Student: The target is a DUF3194 domain-containing protein from Methanobacteriaceae.

Target sequence: MKKLKSLNQEELDEISDFLSSTAIDYILSKVSSKELLDIDVNIEISYKTELDVDMSIALDFDEFSSCNNELINQTIDISLSALDSFLDSYRE

Starting antibody Fv: VH: QVHLQQSGAELMKPGASVKISCKATGYTFPYYPMEWVKQRPGHGLEWLGEINTKRGVTHYNEKFKGKATFTTDTSSNTAYMQLSSLTSEDSAVYYCSRNTYYIPMPYWGQGTSVTVSS VL: DIVMTQATPSIPVTPGESVSISCRSNKSLLDRYGFDSLYWFLQRPGQSPRLLIFRASFRASGVPDRFSGSGSGTAFTLRISRVEAADVGIYFCLQGLEKPYTFGAGTKLELK

Predicted starting complex, target first:
């Protein structure tokens, strides 16, 4: 894996927007938009010596759907896997 | 709904160049790269390369470097592929496909047939 | 380059049967997050490819649950239970781990 170039705040915001969009897109591919009342994606990014991403997701379902940590964890893992490909255009 | 509309069939002479368009609707065009794929009988599907639509960065399959050139026009949400110095080996169906980073090719255009007369 | 091998070029089937299609890679497709970068497509006669399975085992939107993917690393299987006439076509595997992305040669499913 090649080293990331120096990232400015706009580029960090792009990474955050990508992760949020990817997570929402994946969740909506797995559950009906009728069952799902809200998606809240929180992303904390720090870039010191390495890019460090902390991602958490909260889902609000109607009463019939139980929240499932498996979907949340899977969404986070897929989003982070996709981030590796996204970052290719930011590598030197 | 994601839709990729490709330009129509082309009948070309050897040595000419052709430019294929792929117009995207139903998503934010600069957010996702565009992939290009060649299909010939007996050779299956071959990935030609991709263009990052936002940054303009291209990755070509080395086998097709110099043959294919990718460009985009973000104002019209259209990706282009130009094939140069056409030979009979370039006769094929060419597809565009949108990459979403977690899935490399979830949706495909309808294909553009290029026929190079011998 | 990663080489994708579909050893069986054609499988004749009777509607209602189950069938399995194999795909192998010469390198592990498992990424560091535990997903195999392996994808299955169906191309019906005269049509463009349609995604069936992504990341080895996840069904794409709108794909019936009689399609399932399994395997990991270097060996993968697409299973189709209760084959229908609409399932006729060529099935391709694709690796998306490393560029150039590479496809298997395809396995044609045809009715007897």
């Amino acid at each position: 894996m090649k080293k990331l170039k120096s990232l400015n705040q706009e580029e960090l915001d792009e990474i955050s927007d990508f992760l949020s969009s990817t997570a929402i897109d994946y969740i909506l591919s797995k559950v009906s938009s009728k069952e799902l009342l809200d998606i809240d994606v929180n992303i904390e990014i720090s870039y010191k010596t390495e890019l460090d991403v902390d991602m958490s997701i909260a889902l609000d379902f109607d009463e019939f759907s139980s929240c499932n940590n498996e979907l949340i964890n899977q969404t986070i893992d897929i989003s982070l896997s996709a981030l590796d490909s996204f970052l290719d255009s930011y590598r030197e | 709904q994601v839709h990729l509309q490709q330009s129509g069939a082309e009948l070309m002479k050897p040595g000419a160049s052709v430019k294929i368009s792929c117009k995207a609707t139903g998503y934010t065009f600069p957010y996702y790269p565009m992939e290009w794929v060649k299909q010939r009988p007996g050779h299956g599907l071959e990935w030609l390369g991709e263009i990052n639509t936002k940054r303009g960065v291209t990755h070509y399959n080395e086998k097709f470097k110099g043959k294919a050139t990718f460009t985009t026009d973000t104002s019209s949400n259209t990706a282009y592929m130009q094939l140069s110095s056409l030979t009979s080996e370039d006769s094929a169906v060419y597809y565009c496909s949108r990459n979403t980073y977690y899935i490399p090719m979830p949706y495909w255009g309808q294909g553009t047939s290029v026929t190079v007369s011998s | 380059d990663i080489v994708m091998t579909q050893a069986t070029p054609s499988i004749p089937v009777t509607p209602g049967e189950s069938v399995s299609i194999s795909c192998r890679s010469n390198k592990s497709l498992l990424d560091r997050y535990g997903f195999d970068s392996l994808y299955w497509f169906l191309q019906r006669p005269g049509q463009s490819p349609r995604l069936l399975i992504f990341r080895a085992s996840f069904r794409a939107s709108g794909v019936p649950d009689r399609f399932s993917g399994s395997g990991s690393g270097t060996a993968f299987t697409l299973r189709i239970s209760r084959v229908e006439a609409a399932d006729v076509g060529i099935y391709f595997c694709l690796q998306g781990l490393e560029k150039p992305y590479t496809f298997g040669a395809g396995t044609k499913l045809e009715l007897k």

Tutor: All the structures and effects we discuss are predictions from a model, and none has been checked by experiment.

Student: I number each chain sequentially, with H: for heavy, L: for light and no prefix for the target. What does H:H59F do?

Tutor: It is predicted to be beneficial, so this mutant becomes the current lead. The histidine, in CDR-H2, has no lasting contact with the target, whereas phenylalanine rests against D88. Nearby, H:N52 and H:V57 settle against S89, although H:Y101 lets go of A82, H:Y102 of T22 and L:F54 of Y26. The larger, less polar ring may help seat the loop against D88 and S89.

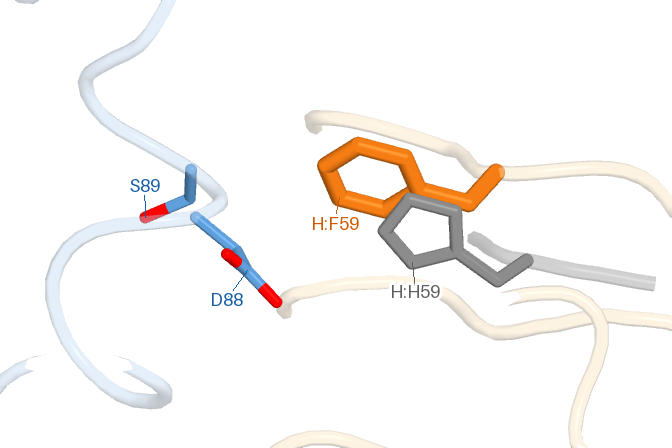
H:H59F beside D88 and S89, with the old side chain in gray, the new one in orange and target residues in blue. Here and below, any dashes link polar atoms that lie close in one sampled model; some don't hold up in repeat predictions, and the text doesn't count them.

Student: What about H:V57G, in the same loop?

Tutor: That edit is predicted to be deleterious, and valine stays. Glycine has no side chain to replace the valine's contact with S89. The pose shifts: H:N52 leaves S89 and L:K99 loses a salt bridge to D88, while the contacts with A82 and Y26 return. Valine probably both fills space and restrains the loop.

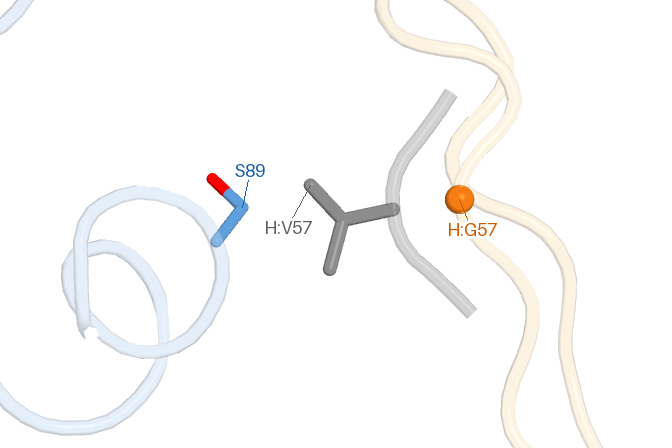
H:V57G, shown with target residue S89.

Student: How does L:K99Y in CDR-L3 compare with the current lead?

Tutor: The prediction is neutral, so it is not carried forward. Lysine forms a salt bridge with D88, which tyrosine only grazes. That charge pair seems dispensable here, perhaps because pulling charged groups away from water offsets much of their attraction.

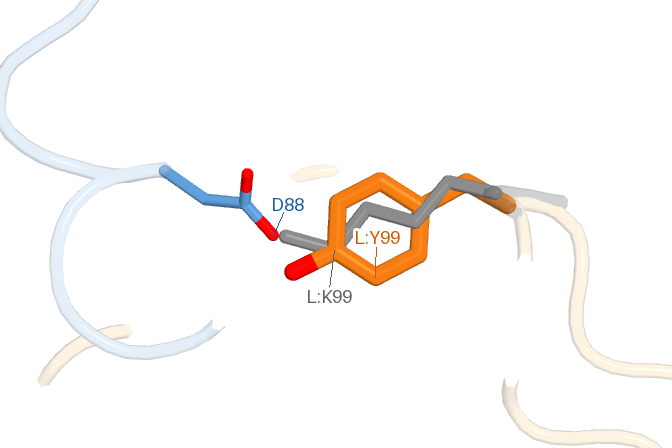
L:K99Y next to target residue D88.

Student: And if CDR-H2 takes H:R55W?

Tutor: This mutant is predicted to be strongly deleterious and is dropped. Despite lying near the positive K5, arginine makes a salt bridge with E11, hydrogen-bonds to the S89 backbone and lies against S89 and Y90. With tryptophan, the antibody cannot be placed on the target with confidence, so there are no new contacts to interpret. A rigid, uncharged ring presumably cannot replace a long, flexible cation.

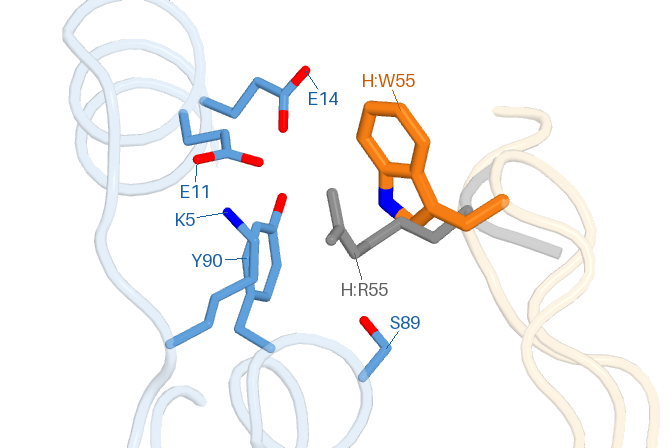
H:R55W overlaid on the current lead's pose, with K5, E11, E14, S89 and Y90.

Student: What happens with H:N52V, also in CDR-H2?

Tutor: A beneficial effect is predicted, and the edit joins H:H59F in the current lead. Asparagine sits against S89, while valine only brushes it. Framework residue L:F54 regains Y26, and H:R55 loses its hydrogen bond to the S89 backbone. These contacts do not clearly explain the gain, though a branched side chain might support the loop's shape.

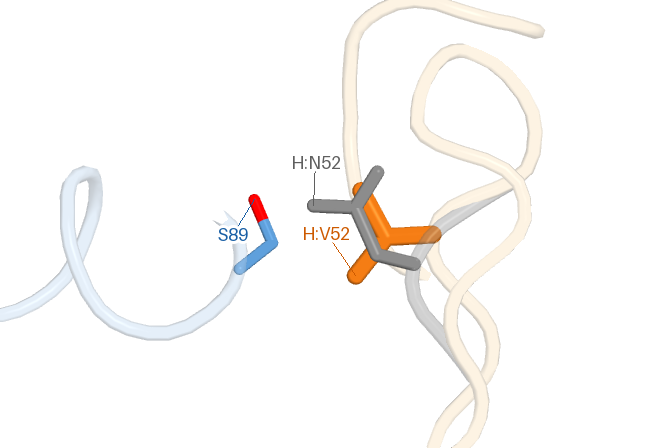
H:N52V and target residue S89.

Student: Where does L:Y101V in CDR-L3 come out?

Tutor: It is predicted to be neutral, and the current lead keeps tyrosine. The ring only skims S85, and valine makes no persistent contact. Elsewhere, H:R55 gains a salt bridge with E14. This light-chain ring appears to contribute little directly.

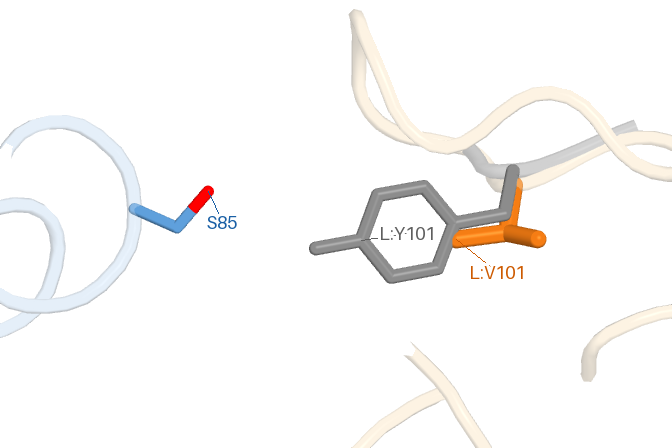
L:Y101V, shown with target residue S85.

Student: What is the effect of H:F59W?

Tutor: The prediction is deleterious, so phenylalanine remains. Tryptophan fails to keep its contact with D88, and the salt bridge from L:K99 to D88 also goes. H:R55 gains a salt bridge with E14 and a hydrogen bond to Y90, without making up the difference. Since phenylalanine does better than both histidine and tryptophan, the ring's size and polarity seem to matter beyond its being aromatic.

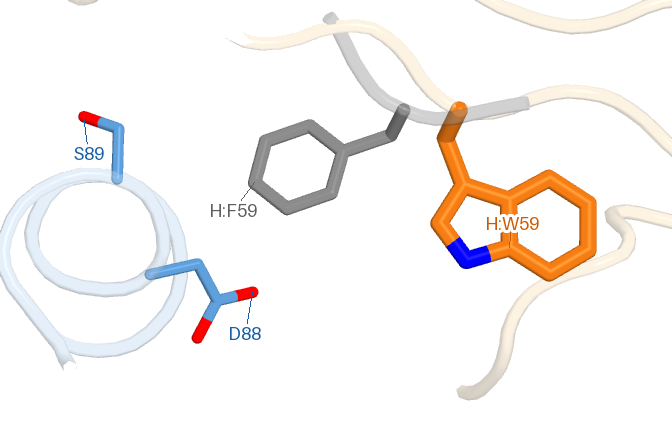
H:F59W beside target residues D88 and S89.

Student: Over in CDR-L1, how does L:Y33N fare?

Tutor: This one is predicted to be neutral and is not adopted. Like tyrosine, asparagine lies against L80 and S81, and it adds hydrogen bonds to S81 and D84. However, H:K54 loses its salt bridge with E14, L:F54 leaves Y26, and L:R55 loses its hydrogen bond to S81. The gains and losses may cancel.

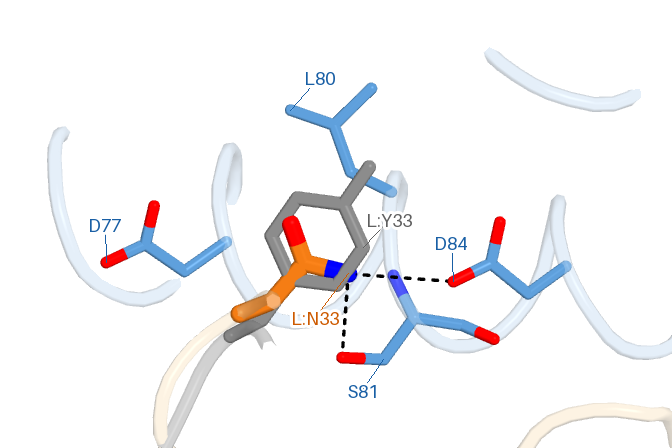
L:Y33N among target residues D77, L80, S81 and D84.

Student: And L:Y33R at the same position?

Tutor: Again the prediction is neutral, so tyrosine stays. Arginine keeps the contacts with L80 and S81 but forms no salt bridge with the nearby aspartates, and the one between H:K54 and E14 is lost. Aromatic, amide and charged side chains all seem able to cover this patch.

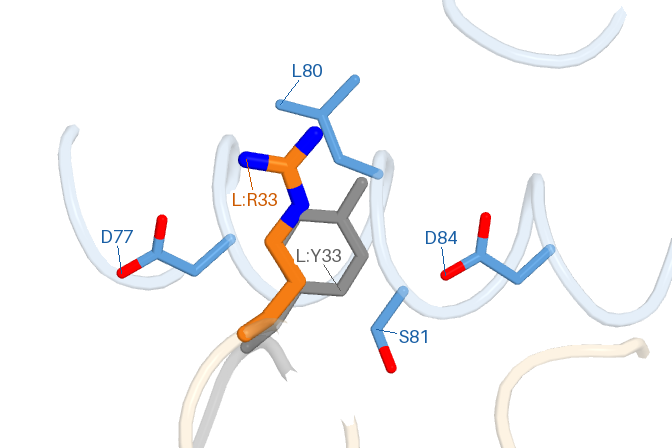
L:Y33R with target residues D77, L80, S81 and D84.

Student: What does L:S37L do in that loop?

Tutor: It is predicted to be beneficial, and the current lead takes it on. Serine has no regular contact with the target, while leucine just reaches S81. L:F35 now also leans on S81, although H:K54 loses its salt bridge with E14. With so little direct contact, leucine may act by filling space and positioning the neighbouring ring.

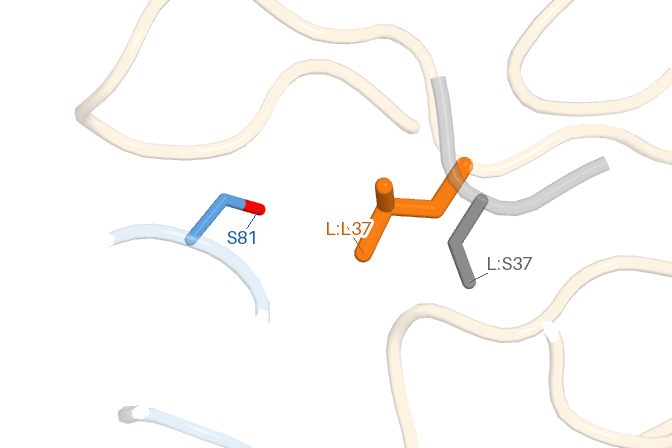
L:S37L next to target residue S81.

Student: How about changing that ring, with L:F35W?

Tutor: A deleterious effect is predicted, and phenylalanine is retained. It covers D77, I78 and S81. Tryptophan keeps all of these, reaches Q74 and hydrogen-bonds to the D77 backbone. The contacts therefore do not explain the outcome, and touching more of the target need not make a better design.

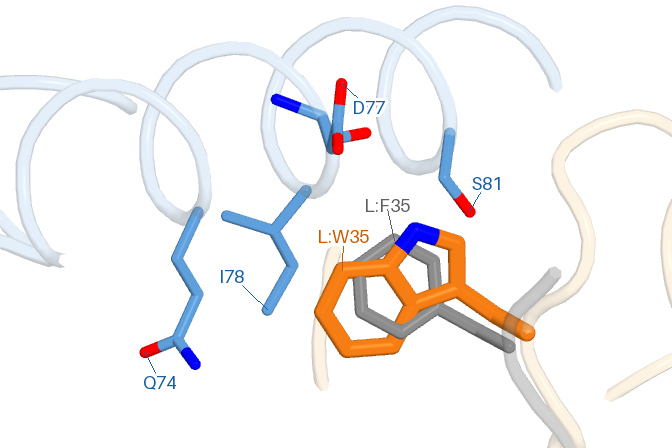
L:F35W among target residues Q74, D77, I78 and S81.

Student: Back in CDR-H2, what comes of H:V52T?

Tutor: The mutant is predicted to be neutral, so valine stays. In the current lead valine now sits against S89, which threonine touches only lightly. H:F29 gains contact with S21 and H:Y31 with E14 and F86, while H:K54 leaves E14 and H:R55 loses its salt bridge with E11. Threonine resembles valine in shape but carries a hydroxyl, suggesting that compact branching matters more here than being strictly nonpolar.

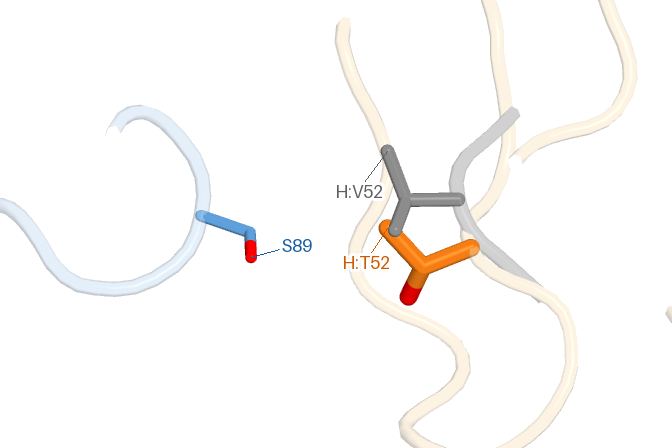
H:V52T, shown with target residue S89.

Student: What is the outcome for L:L37Y?

Tutor: It is predicted to be deleterious, and leucine is kept. Tyrosine replaces leucine's faint touch on S81 with hydrogen bonds to that residue's backbone and side chain. Yet L:F35 loses S81, H:V52 loses S89 and H:K54 loses E14. The bulky ring may disturb the wider fit, whereas serine may be too small to support it.

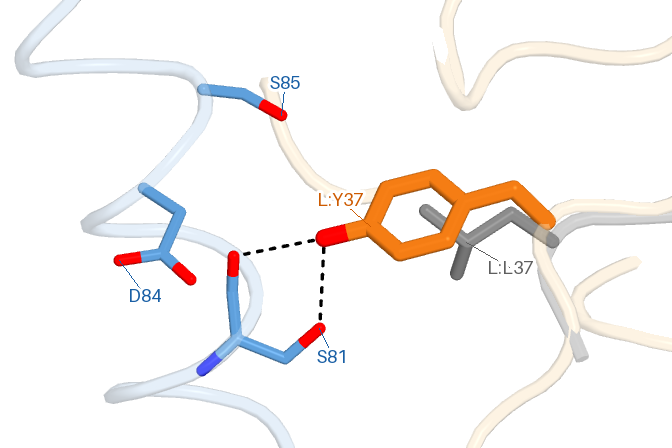
L:L37Y beside target residues S81, D84 and S85.

Student: And L:R55N in CDR-L2?

Tutor: Neutral is the prediction, leaving the current lead unchanged. Arginine's hydrogen bond to S81 gives way to a glancing contact between asparagine and I78. Neither that bond nor the charge appears essential.

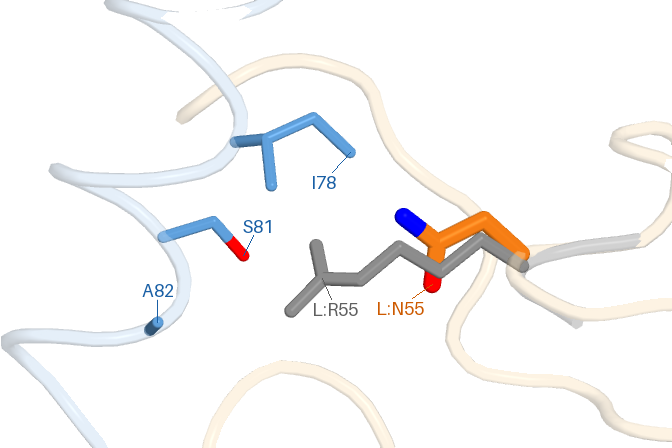
L:R55N with target residues I78, S81 and A82.

Student: What about H:R55Y on the heavy chain?

Tutor: That edit is predicted to be strongly deleterious, so arginine remains. In the current lead it pairs with E11 and lies along S89 and Y90, whereas the tyrosine mutant has no reliable placement on the target. As with tryptophan, the likely cause is the loss of arginine's charge, reach or flexibility, though these mutants cannot tell us which.

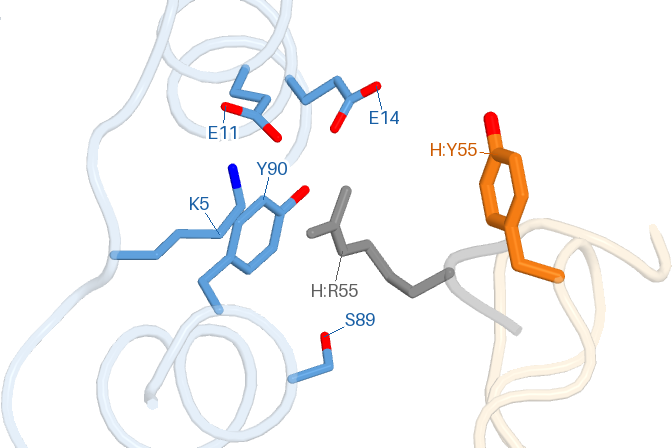
H:R55Y overlaid on the current lead's pose, with K5, E11, E14, S89 and Y90.

Student: Which design is best overall?

Tutor: The one combining H:H59F, H:N52V and L:S37L. Together these edits are predicted to be strongly beneficial relative to the start, and the modelled interface has moderate confidence.

Final design: VH: QVHLQQSGAELMKPGASVKISCKATGYTFPYYPMEWVKQRPGHGLEWLGEIVTKRGVTFYNEKFKGKATFTTDTSSNTAYMQLSSLTSEDSAVYYCSRNTYYIPMPYWGQGTSVTVSS VL: DIVMTQATPSIPVTPGESVSISCRSNKSLLDRYGFDLLYWFLQRPGQSPRLLIFRASFRASGVPDRFSGSGSGTAFTLRISRVEAADVGIYFCLQGLEKPYTFGAGTKLELK

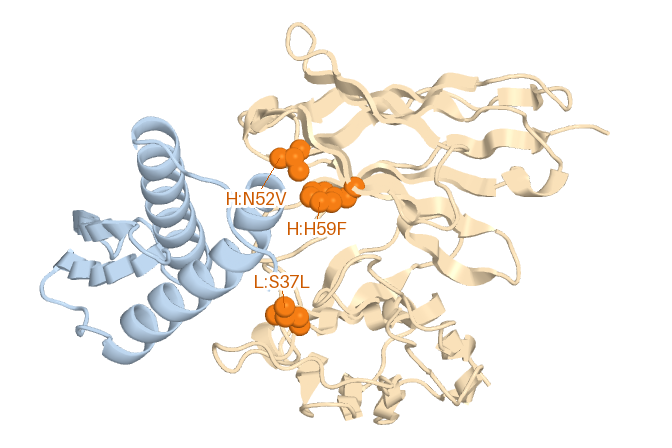
The whole final complex, with the target in pale blue, the binder in pale orange and side chains that differ from the start as orange spheres.

Student: So what does this target want from a binder?

Tutor: The predictions most clearly favor arginine at H:55, reaching E11, S89 and Y90. Around D88 and S89, they favor phenylalanine at H:59, valine at H:57 and a small branched residue, valine or threonine, at H:52. Along D77, I78 and S81, they favor phenylalanine at L:35, with leucine close by at L:37.

CDR-H3 supplies further aromatic contacts: H:Y101 meets F18, S85 and F86, while H:Y102 meets T22, Y26 and I78 and hydrogen-bonds to D25. In CDR-L1, L:D31 hydrogen-bonds to S81 and L:R32 pairs with D84. No mutant varies these positions, so their preferences remain open. By contrast, L:33, L:55, L:99 and L:101 tolerate the replacements tried.

The predictions argue against tryptophan or tyrosine at H:55, glycine at H:57, tryptophan at H:59 or L:35, and tyrosine at L:37. Where side chains nestle against this target, they tend to favor a moderate size that fits over extra bulk, even when that bulk brings new hydrogen bonds.